# Fitting a nanobody to a helical face of arsenate reductase

The site on this arsenate reductase from Pseudomonadota poses a problem of mixed chemistry. Its helices display nonpolar side chains beside charged ones, so a binder has to cover the greasy surface without leaving a charge cut off from both water and a partner.

Target sequence: MQESPLSTKEKHILSCYGIKNCDTMKKAMNWLTENGFAYEFIDYKKAGVAEANLPDWSARAGWEKLLNTRGLMWKKLTDEERSAVDQSKALRLMAQYPSLIKRPVLDTGSKLLVGFSPETYAAELK

Starting nanobody: EVQVVESGGGLVQPGGSLRLSCAASGFTFDYRFLFLGWYRQAPGNQHERVAIIFNDGYKGYPDSVKGRFTISRDNAKNTGYLQMNSLKSEDTAVYYCATVLLSSPTKFGLYWGQGTQVTVSS

Folding the sequences together gives this model.
């Protein structure tokens, strides 16, 4: 049995999901850069990205944490669209209207952080 | 192991019709369908979602295909369909099917097929 040299440090590239031209996204990405974290920005408005990831995000963080009910898109929904929301409906709404996803969604591999707070990022990433 | 296979592509004249199928196999009775989507990509372009159907029966289409394409699913056969009518040269692309199957709120699989070519040409 051959053995390879083991690395004492693994390089981690974080996945930072969101949309462009958003103040919160800029703050989050600036914080990551200033604190020395490597990351890839992933635009979840691109075809397939939201619906492909939402099941995993819901399992890890809960659909309630992901769904943005305080923004403009939520206010534009019909009363029927806003009523009786459960996991399946929330995931459908967020896939249909990606701006309903709270941003950023930061995936570290082991953790999923929803929304940006410098305090939370510092506590969870450091 | 779950496999997803697209079929039904081919060459068709403008104004013609094709019916694409997306067959999922290799799963247990405990899987629950969450969604199935059809996506297309022409050379030099990004992927475009052209249809999606959710387990509650909701169906979504972009304006580019609305009224011409219809998505459906046969739950007993675990097969999705895309009926494409009034085809235009702009519809020429490789069409992919993707589906998410859940076994619990915390356990799922995302499956993509290899794609099927659709060519609309005189």
């Amino acid at each position: 049995m051959q053995e390879s040299p083991l690395s004492t440090k693994e390089k981690h590239i974080l996945s930072c999901y969101g949309i462009k031209n958003c103040d919160t996204m800029k703050k989050a990405m600036n914080w990551l850069t200033e604190n020395g974290f490597a990351y890839e920005f992933i635009d979840y408005k691109k075809a397939g990205v939201a619906e492909a990831n939402l099941p995993d995000w819901s399992a890890r963080a809960g659909w309630e944490k992901l769904l943005n009910t305080r923004g403009l898109m939520w206010k534009k929904l019909t009363d029927e669209e806003r009523s009786a929301v459960d996991q399946s409906k929330a995931l459908r709404l967020m896939a249909q209207y990606p701006s309903l996803i709270k941003r950023p969604v930061l995936d570290t591999g082991s953790k999923l952080l929803v929304g940006f707070s410098p305090e939370t990022y510092a506590a969870e990433l450091k | 192991e779950v496999q997803v296979v697209e079929s039904g592509g081919g060459l068709v004249q403008p104004g013609g019709s094709l019916r694409l199928s997306c067959a999922a196999s290799g799963f247990t009775f405990d899987y629950r369908f969450l969604f199935l989507g059809w996506y297309r990509q022409a050379p030099g372009n990004q992927h475009e979602r052209v249809a999606i159907i959710f387990n509650d029966g909701y169906k979504g289409y972009p304006d580019s295909v609305k009224g011409r394409f219809t998505i459906s699913r046969d739950n007993a056969k675990n097969t999705g369909y895309l009926q494409m009518n009034s085809l235009k040269s702009e519809d020429t692309a490789v069409y992919y099917c993707a589906t998410v199957l859940l076994s619990s709120p915390t356990k799922f699989g995302l499956y993509w097929g290899q794609g099927t070519q659709v060519t609309v040409s005189s």

All structures and outcomes here are computed predictions, and none has been measured by experiment. Residues are numbered sequentially along each chain, without an antibody numbering scheme. Each trial edits the current lead, which is initially the starting nanobody, and is judged against it.

## CDR1 beside the target's S88

Q: Trial 1 makes L34Q in CDR1, where the leucine grazes the target's S88 and L91. What does a polar side chain do here?

A: The calculation has no clear preference, and the current lead stays. Q34 rests against S88 and hydrogen bonds to it. The new bond may only repay the cost of taking both polar groups away from water.

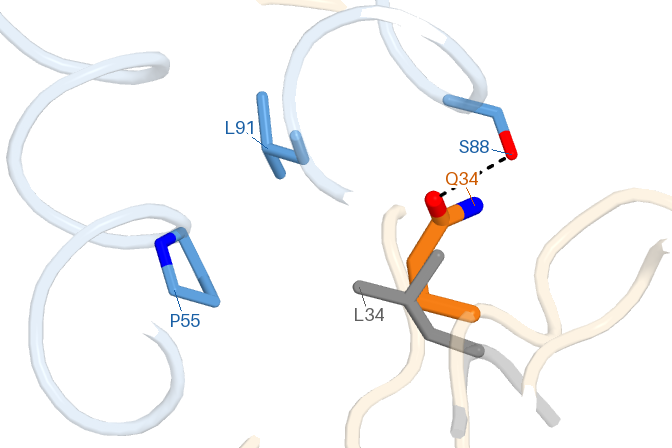
L34Q near the target's P55, S88 and L91, with the old side chain in gray, the new one in orange and target residues in blue. In every panel, a dashed line is a polar contact in that particular model; a bond that most other predictions lack is treated as absent in the text.

## CDR2 at the target's R92, CDR3 at its P55

Q: Trial 2 is Y58L+P105L. In CDR2, Y58 lies against the target's R92 and Q96 and hydrogen bonds to Q96, while P105 in CDR3 brushes the target's Q87. How do two leucines fare?

A: They are strongly disfavored by the calculation, which finds no reliable binding arrangement. Leucine lacks tyrosine's hydroxyl and proline's backbone restraint, but the two effects cannot be separated here.

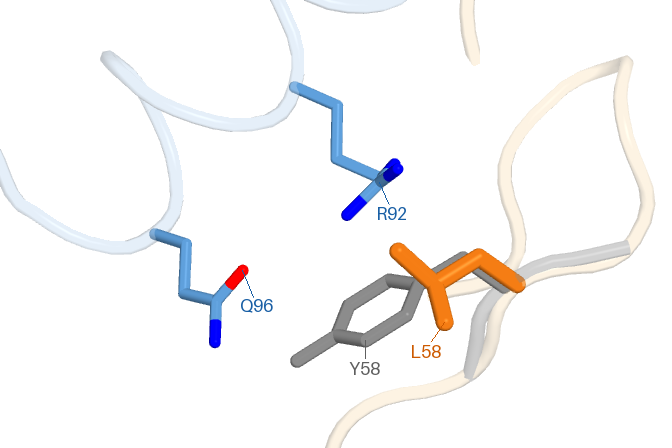
Y58L laid onto the earlier design's pose, with the target's R92 and Q96.

Q: Trial 3 makes F54W+Y58D in CDR2. Both original rings contact the target's R92, and Y58 also reaches Q96. What comes of a larger ring and an acid?

A: The calculation strongly disfavors the pair and cannot place the nanobody with confidence. Both tryptophan and aspartate can pair well with arginine, so the difficulty may be geometric.

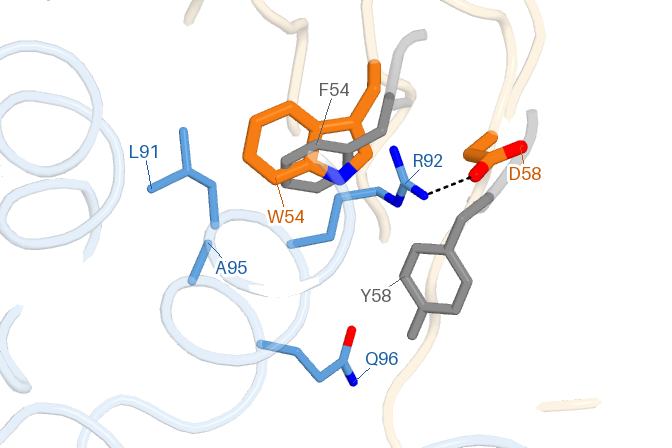
F54W+Y58D beside the target's L91, R92, A95 and Q96.

Q: Trial 4 is F108I alone. This CDR3 phenylalanine leans on the target's P55 and D56. How does another hydrophobic side chain compare?

A: Isoleucine is heavily disfavored, and its contacts are too uncertain to read. Hydrophobicity alone seems insufficient here, perhaps because a branched side chain suits the loop's shape poorly.

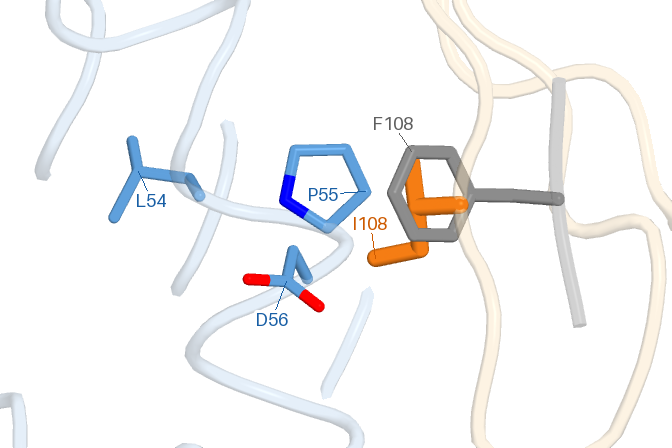
F108I overlaid on the earlier pose, near the target's L54, P55 and D56.

Q: Trial 5 combines Y58I+L102R. Y58 meets the target's R92 and Q96, whereas L102 in CDR3 has no consistent partner on the target. What follows?

A: This variant is disfavored by a wide margin, with no dependable model of the complex. The lost tyrosine, the new charge in CDR3 or their combination could be responsible.

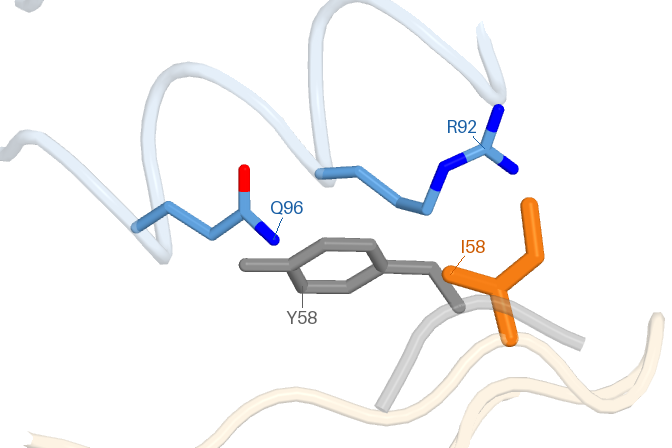
Y58I with the target's R92 and Q96.

Q: Trial 6 is Y58I+F108P, replacing the ring beside the target's R92 and Q96 and the ring beside its P55 and D56. How does this combination fare?

A: It is favored by the calculation and becomes the current lead. I58 has no stable contact, and P108 only skims the target's P55. Elsewhere, binder L34 settles against target L91, binder N55 hydrogen bonds to target S88, and binder R49 bonds to the backbone of target A95, while binder I52 leaves target E51.

Proline may shape CDR3 so that other residues sit better, although neither edit is isolated. The tyrosine at 58 is evidently dispensable in this setting.

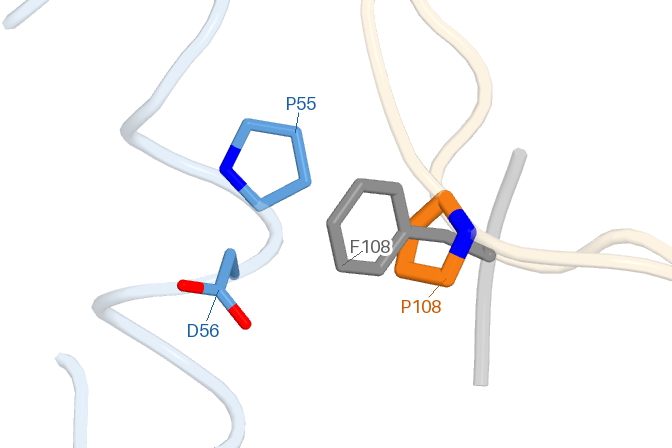
F108P next to the target's P55 and D56.

Q: With Y58I+F108P carried forward, trial 7 adds N55Q+G109L. N55 hydrogen bonds to the target's S88 and R92, and G109 lightly meets its A52 and P55. What happens when both grow?

A: The calculation strongly disfavors the change and leaves the binding geometry unresolved. The longer amide could overshoot its partners, or leucine could crowd CDR3.

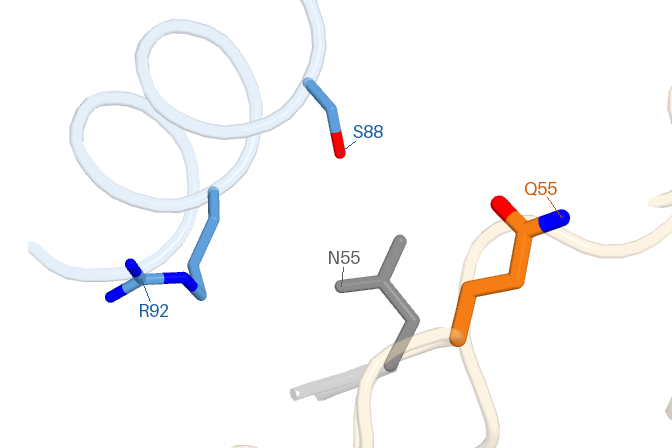
N55Q beside the target's S88 and R92.

Q: Trial 8 makes P108L. The proline has only a glancing contact with the target's P55. What does leucine offer?

A: It is sharply disfavored, and no trustworthy placement emerges. Together with F108I, this suggests that branched aliphatic side chains suit position 108 poorly, and that proline contributes through loop shape.

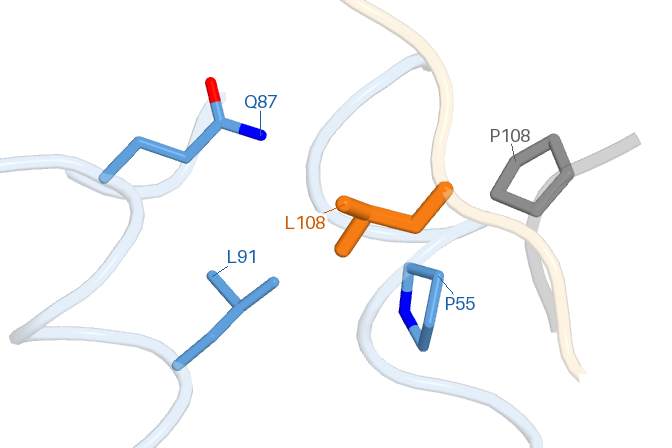
P108L near the target's P55, Q87 and L91.

Q: Trial 9 is P108G+G109L. Both original residues graze the target's P55, and G109 also grazes its A52. What is the effect of moving the glycine one place earlier?

A: The pair is strongly disfavored by the calculation, and the modeled complex is unreliable. Flexibility rises at 108 and falls at 109, which may disturb the loop's turn.

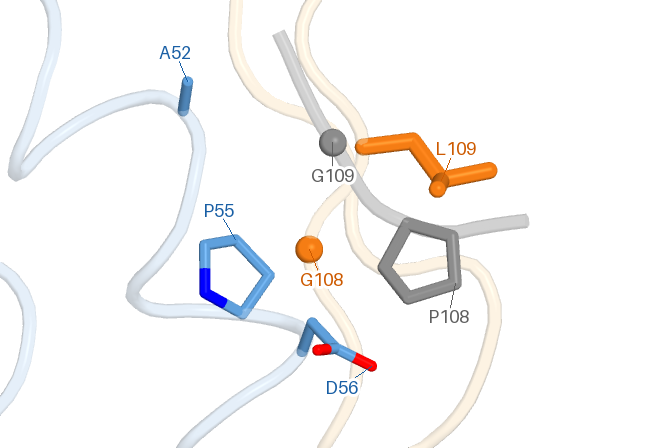
P108G+G109L laid onto the earlier pose, with the target's A52, P55 and D56.

Q: Trial 10 makes L101I+G109K in CDR3. L101 brushes the target's P55, and G109 sits at the margin of its A52 and P55. How does the variant compare?

A: The calculation disfavors it. Neither new residue holds a contact. Binder I58 gains one with target R92, but binder L34, Q46 and V100 lose theirs with target L91, K46 and E51, respectively. The scattered losses suggest altered seating, which either edit could cause.

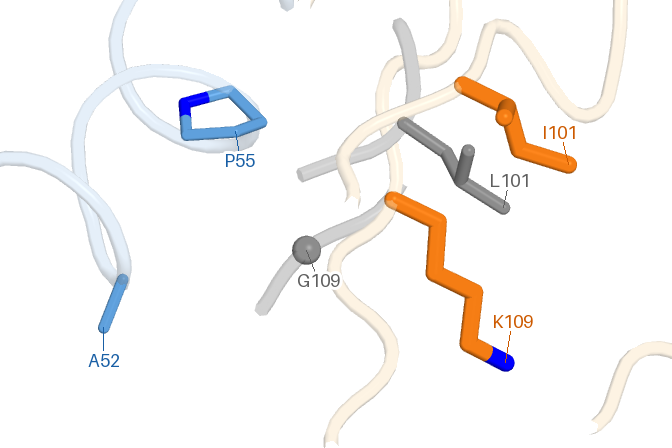
L101I+G109K by the target's A52 and P55.

## The surface between the target's E51 and R92

Q: Trial 11 is F54D+L102V. F54 lies against the target's R92 and Q96, and L102 just reaches its L91. What comes of offering the arginine an acid in place of a ring?

A: The result is disfavored by the calculation. Binder D54 contacts R92 and forms a salt bridge, and binder F35 gains the target's L91, R92 and A95. However, binder D56 loses its own contact and bridge with R92. One salt bridge thus replaces another, which probably leaves too little to compensate for the ring, though L102V may contribute.

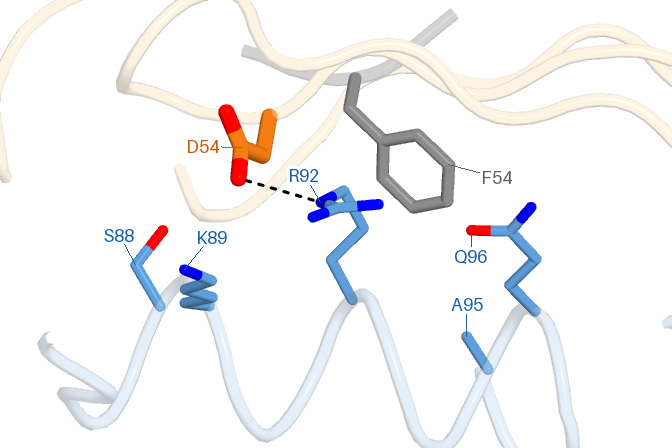
F54D among the target's S88, K89, R92, A95 and Q96.

Q: Trial 12 makes F35V+L110T. F35 in CDR1 contacts the target's E51, and L110 in CDR3 rests on its A52. How do smaller side chains do?

A: They are heavily disfavored, and the nanobody finds no convincing position. Both edits remove nonpolar surface, so either may leave part of the helix uncovered.

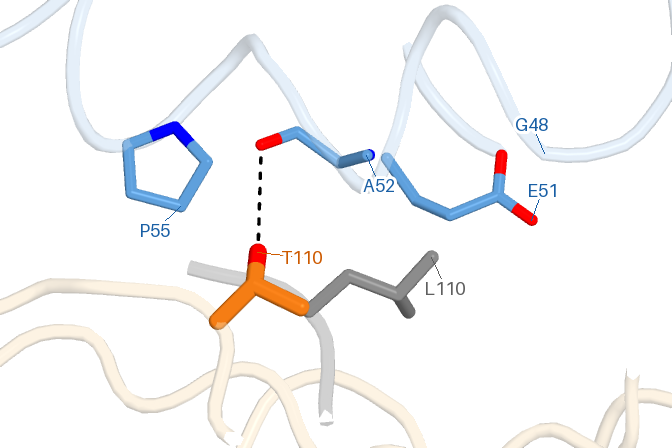
L110T near the target's G48, E51, A52 and P55.

Q: Trial 13 is F54L+D56L. F54 meets the target's R92 and Q96, while the binder's D56 lies against R92 in a salt bridge. What do leucines do here?

A: The calculation disfavors them strongly and gives no usable picture of their contacts. A plausible reason is that R92 loses both an aromatic neighbor and a countercharge, and leucine supplies neither.

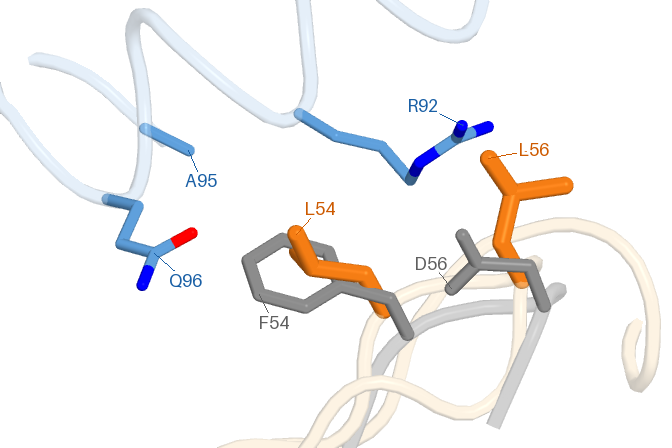
F54L+D56L overlaid on the earlier pose, with the target's R92, A95 and Q96.

Q: Trial 14 combines F35W+N55D. F35 touches the target's E51, and N55 hydrogen bonds to its S88 and R92. How do a larger ring and an acid fare at these positions?

A: They are strongly favored by the calculation, and both enter the current lead. The nanobody shifts, and W35 spans the target's E51, L54, P55, L91, R92 and A95, while D55 forms a salt bridge with R92. Binder R32 and L34 now meet target S88, R32 with a hydrogen bond. In the framework, Y39 and Q46 release target A47 and K46, and R49 loses its bond to the target's A95 backbone.

The indole probably fills space between the helices, and the acid adds a bridge while the one from binder D56 survives. Their separate contributions are unknown.

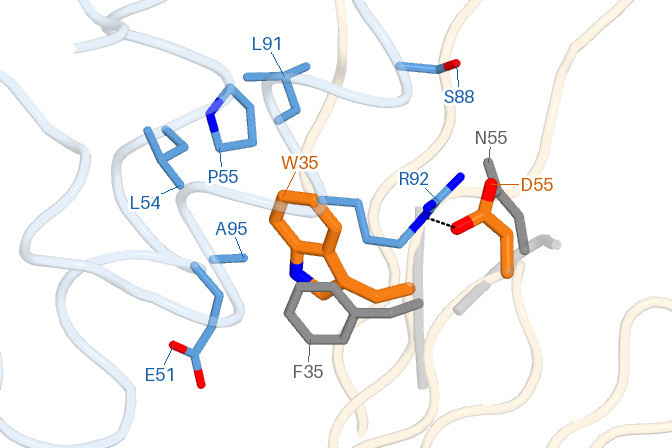
F35W+N55D with the target's E51, L54, P55, S88, L91, R92 and A95.

## The loops around the helical face

Q: Trial 15 adds G109K alone to this current lead. The glycine makes faint contact with the target's P55. What does lysine do in this setting?

A: The calculation favors it, and the edit is carried forward. K109 only grazes the target's M1 and P55. Binder W35 gains a hydrogen bond to the backbone of target E51, and binder Y39 and H47 meet target L6. Binder R49 loses its close packing with E51 but keeps the salt bridge.

Lysine's own contacts hardly explain the gain, which may be indirect. The contrast with trial 10 could reflect the absence of L101I or the presence of F35W+N55D.

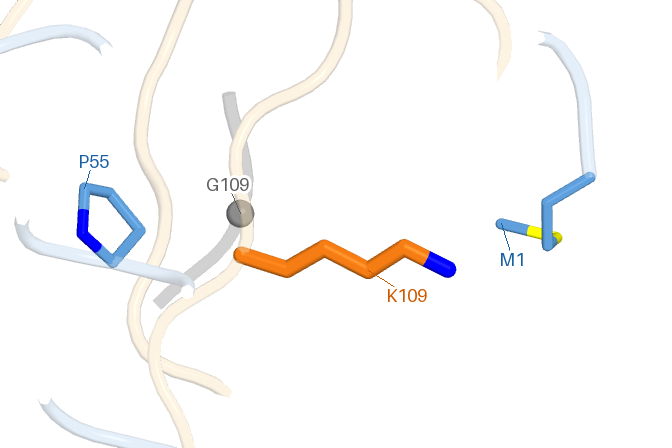
G109K near the target's M1 and P55.

Q: Trial 16 makes F54S+D56Q. F54 now covers the target's R92, A95 and Q96, and the binder's D56 still bridges to R92. How do neutral polar replacements compare?

A: They are disfavored by a large margin, with no settled binding mode. As in trial 13, the ring and the acid disappear together, and binder D55 apparently cannot make up for that.

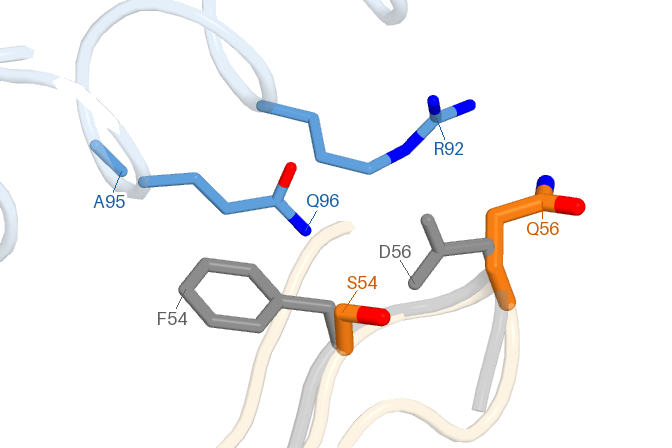
F54S+D56Q laid onto the earlier pose, beside the target's R92, A95 and Q96.

Q: Trial 17 is R32S+K107I. R32 in CDR1 rests against the target's S88 and hydrogen bonds to it, while K107 in CDR3 has no regular target contact. What follows from removing both positive charges?

A: The pair is neither favored nor disfavored to any clear degree, so the current lead stays. Neither S32 nor I107 engages the target consistently. As in trial 1, a hydrogen bond to S88 seems to count for little.

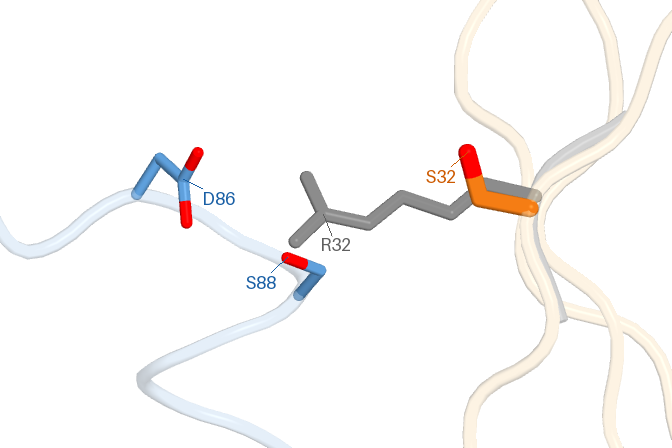
R32S beside the target's D86 and S88.

## The whole interface

The best design is the one from trial 15. It carries F35W+N55D+Y58I+F108P+G109K, has a confidently modeled interface, and is strongly favored by the calculation over the start.

Final sequence: EVQVVESGGGLVQPGGSLRLSCAASGFTFDYRFLWLGWYRQAPGNQHERVAIIFDDGIKGYPDSVKGRFTISRDNAKNTGYLQMNSLKSEDTAVYYCATVLLSSPTKPKLYWGQGTQVTVSS

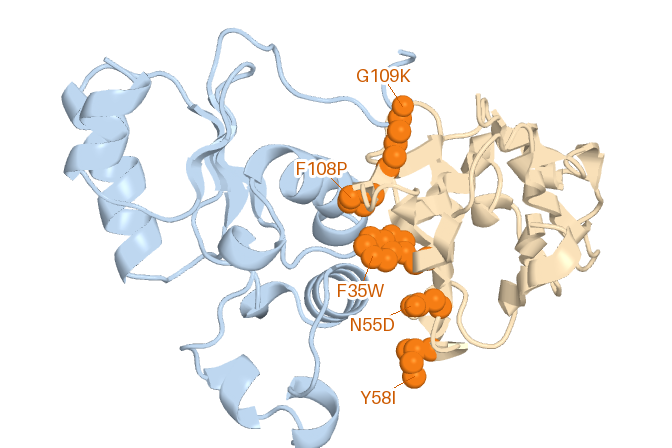
The final complex, with the target in pale blue, the binder in pale orange and the side chains that differ from the start as orange spheres.

The predictions favor a large aromatic at binder position 35, reaching from the target's E51 and P55 across to its L91, R92 and A95. Around the target's R92, they favor a phenyl ring at binder position 54 with acids at 55 and 56. Support for these choices comes from paired edits. In the same model, binder R49 balances target E51, binder V100, P108 and L110 give target P55 a nonpolar cover, and framework aromatics meet the target's N-terminal loop.

In CDR3, the predictions favor proline at 108, introduced alongside I58, and lysine at 109 once W35 and D55 are present. They argue against leucine or isoleucine at 108, against shrinking 35 and 110 together, and against removing both the ring at 54 and the acid at 56. Hydrogen bonds to the target's S88 appear optional, so the predicted priorities are covering the space between the helices, pairing the target's charges and preserving a suitable loop shape.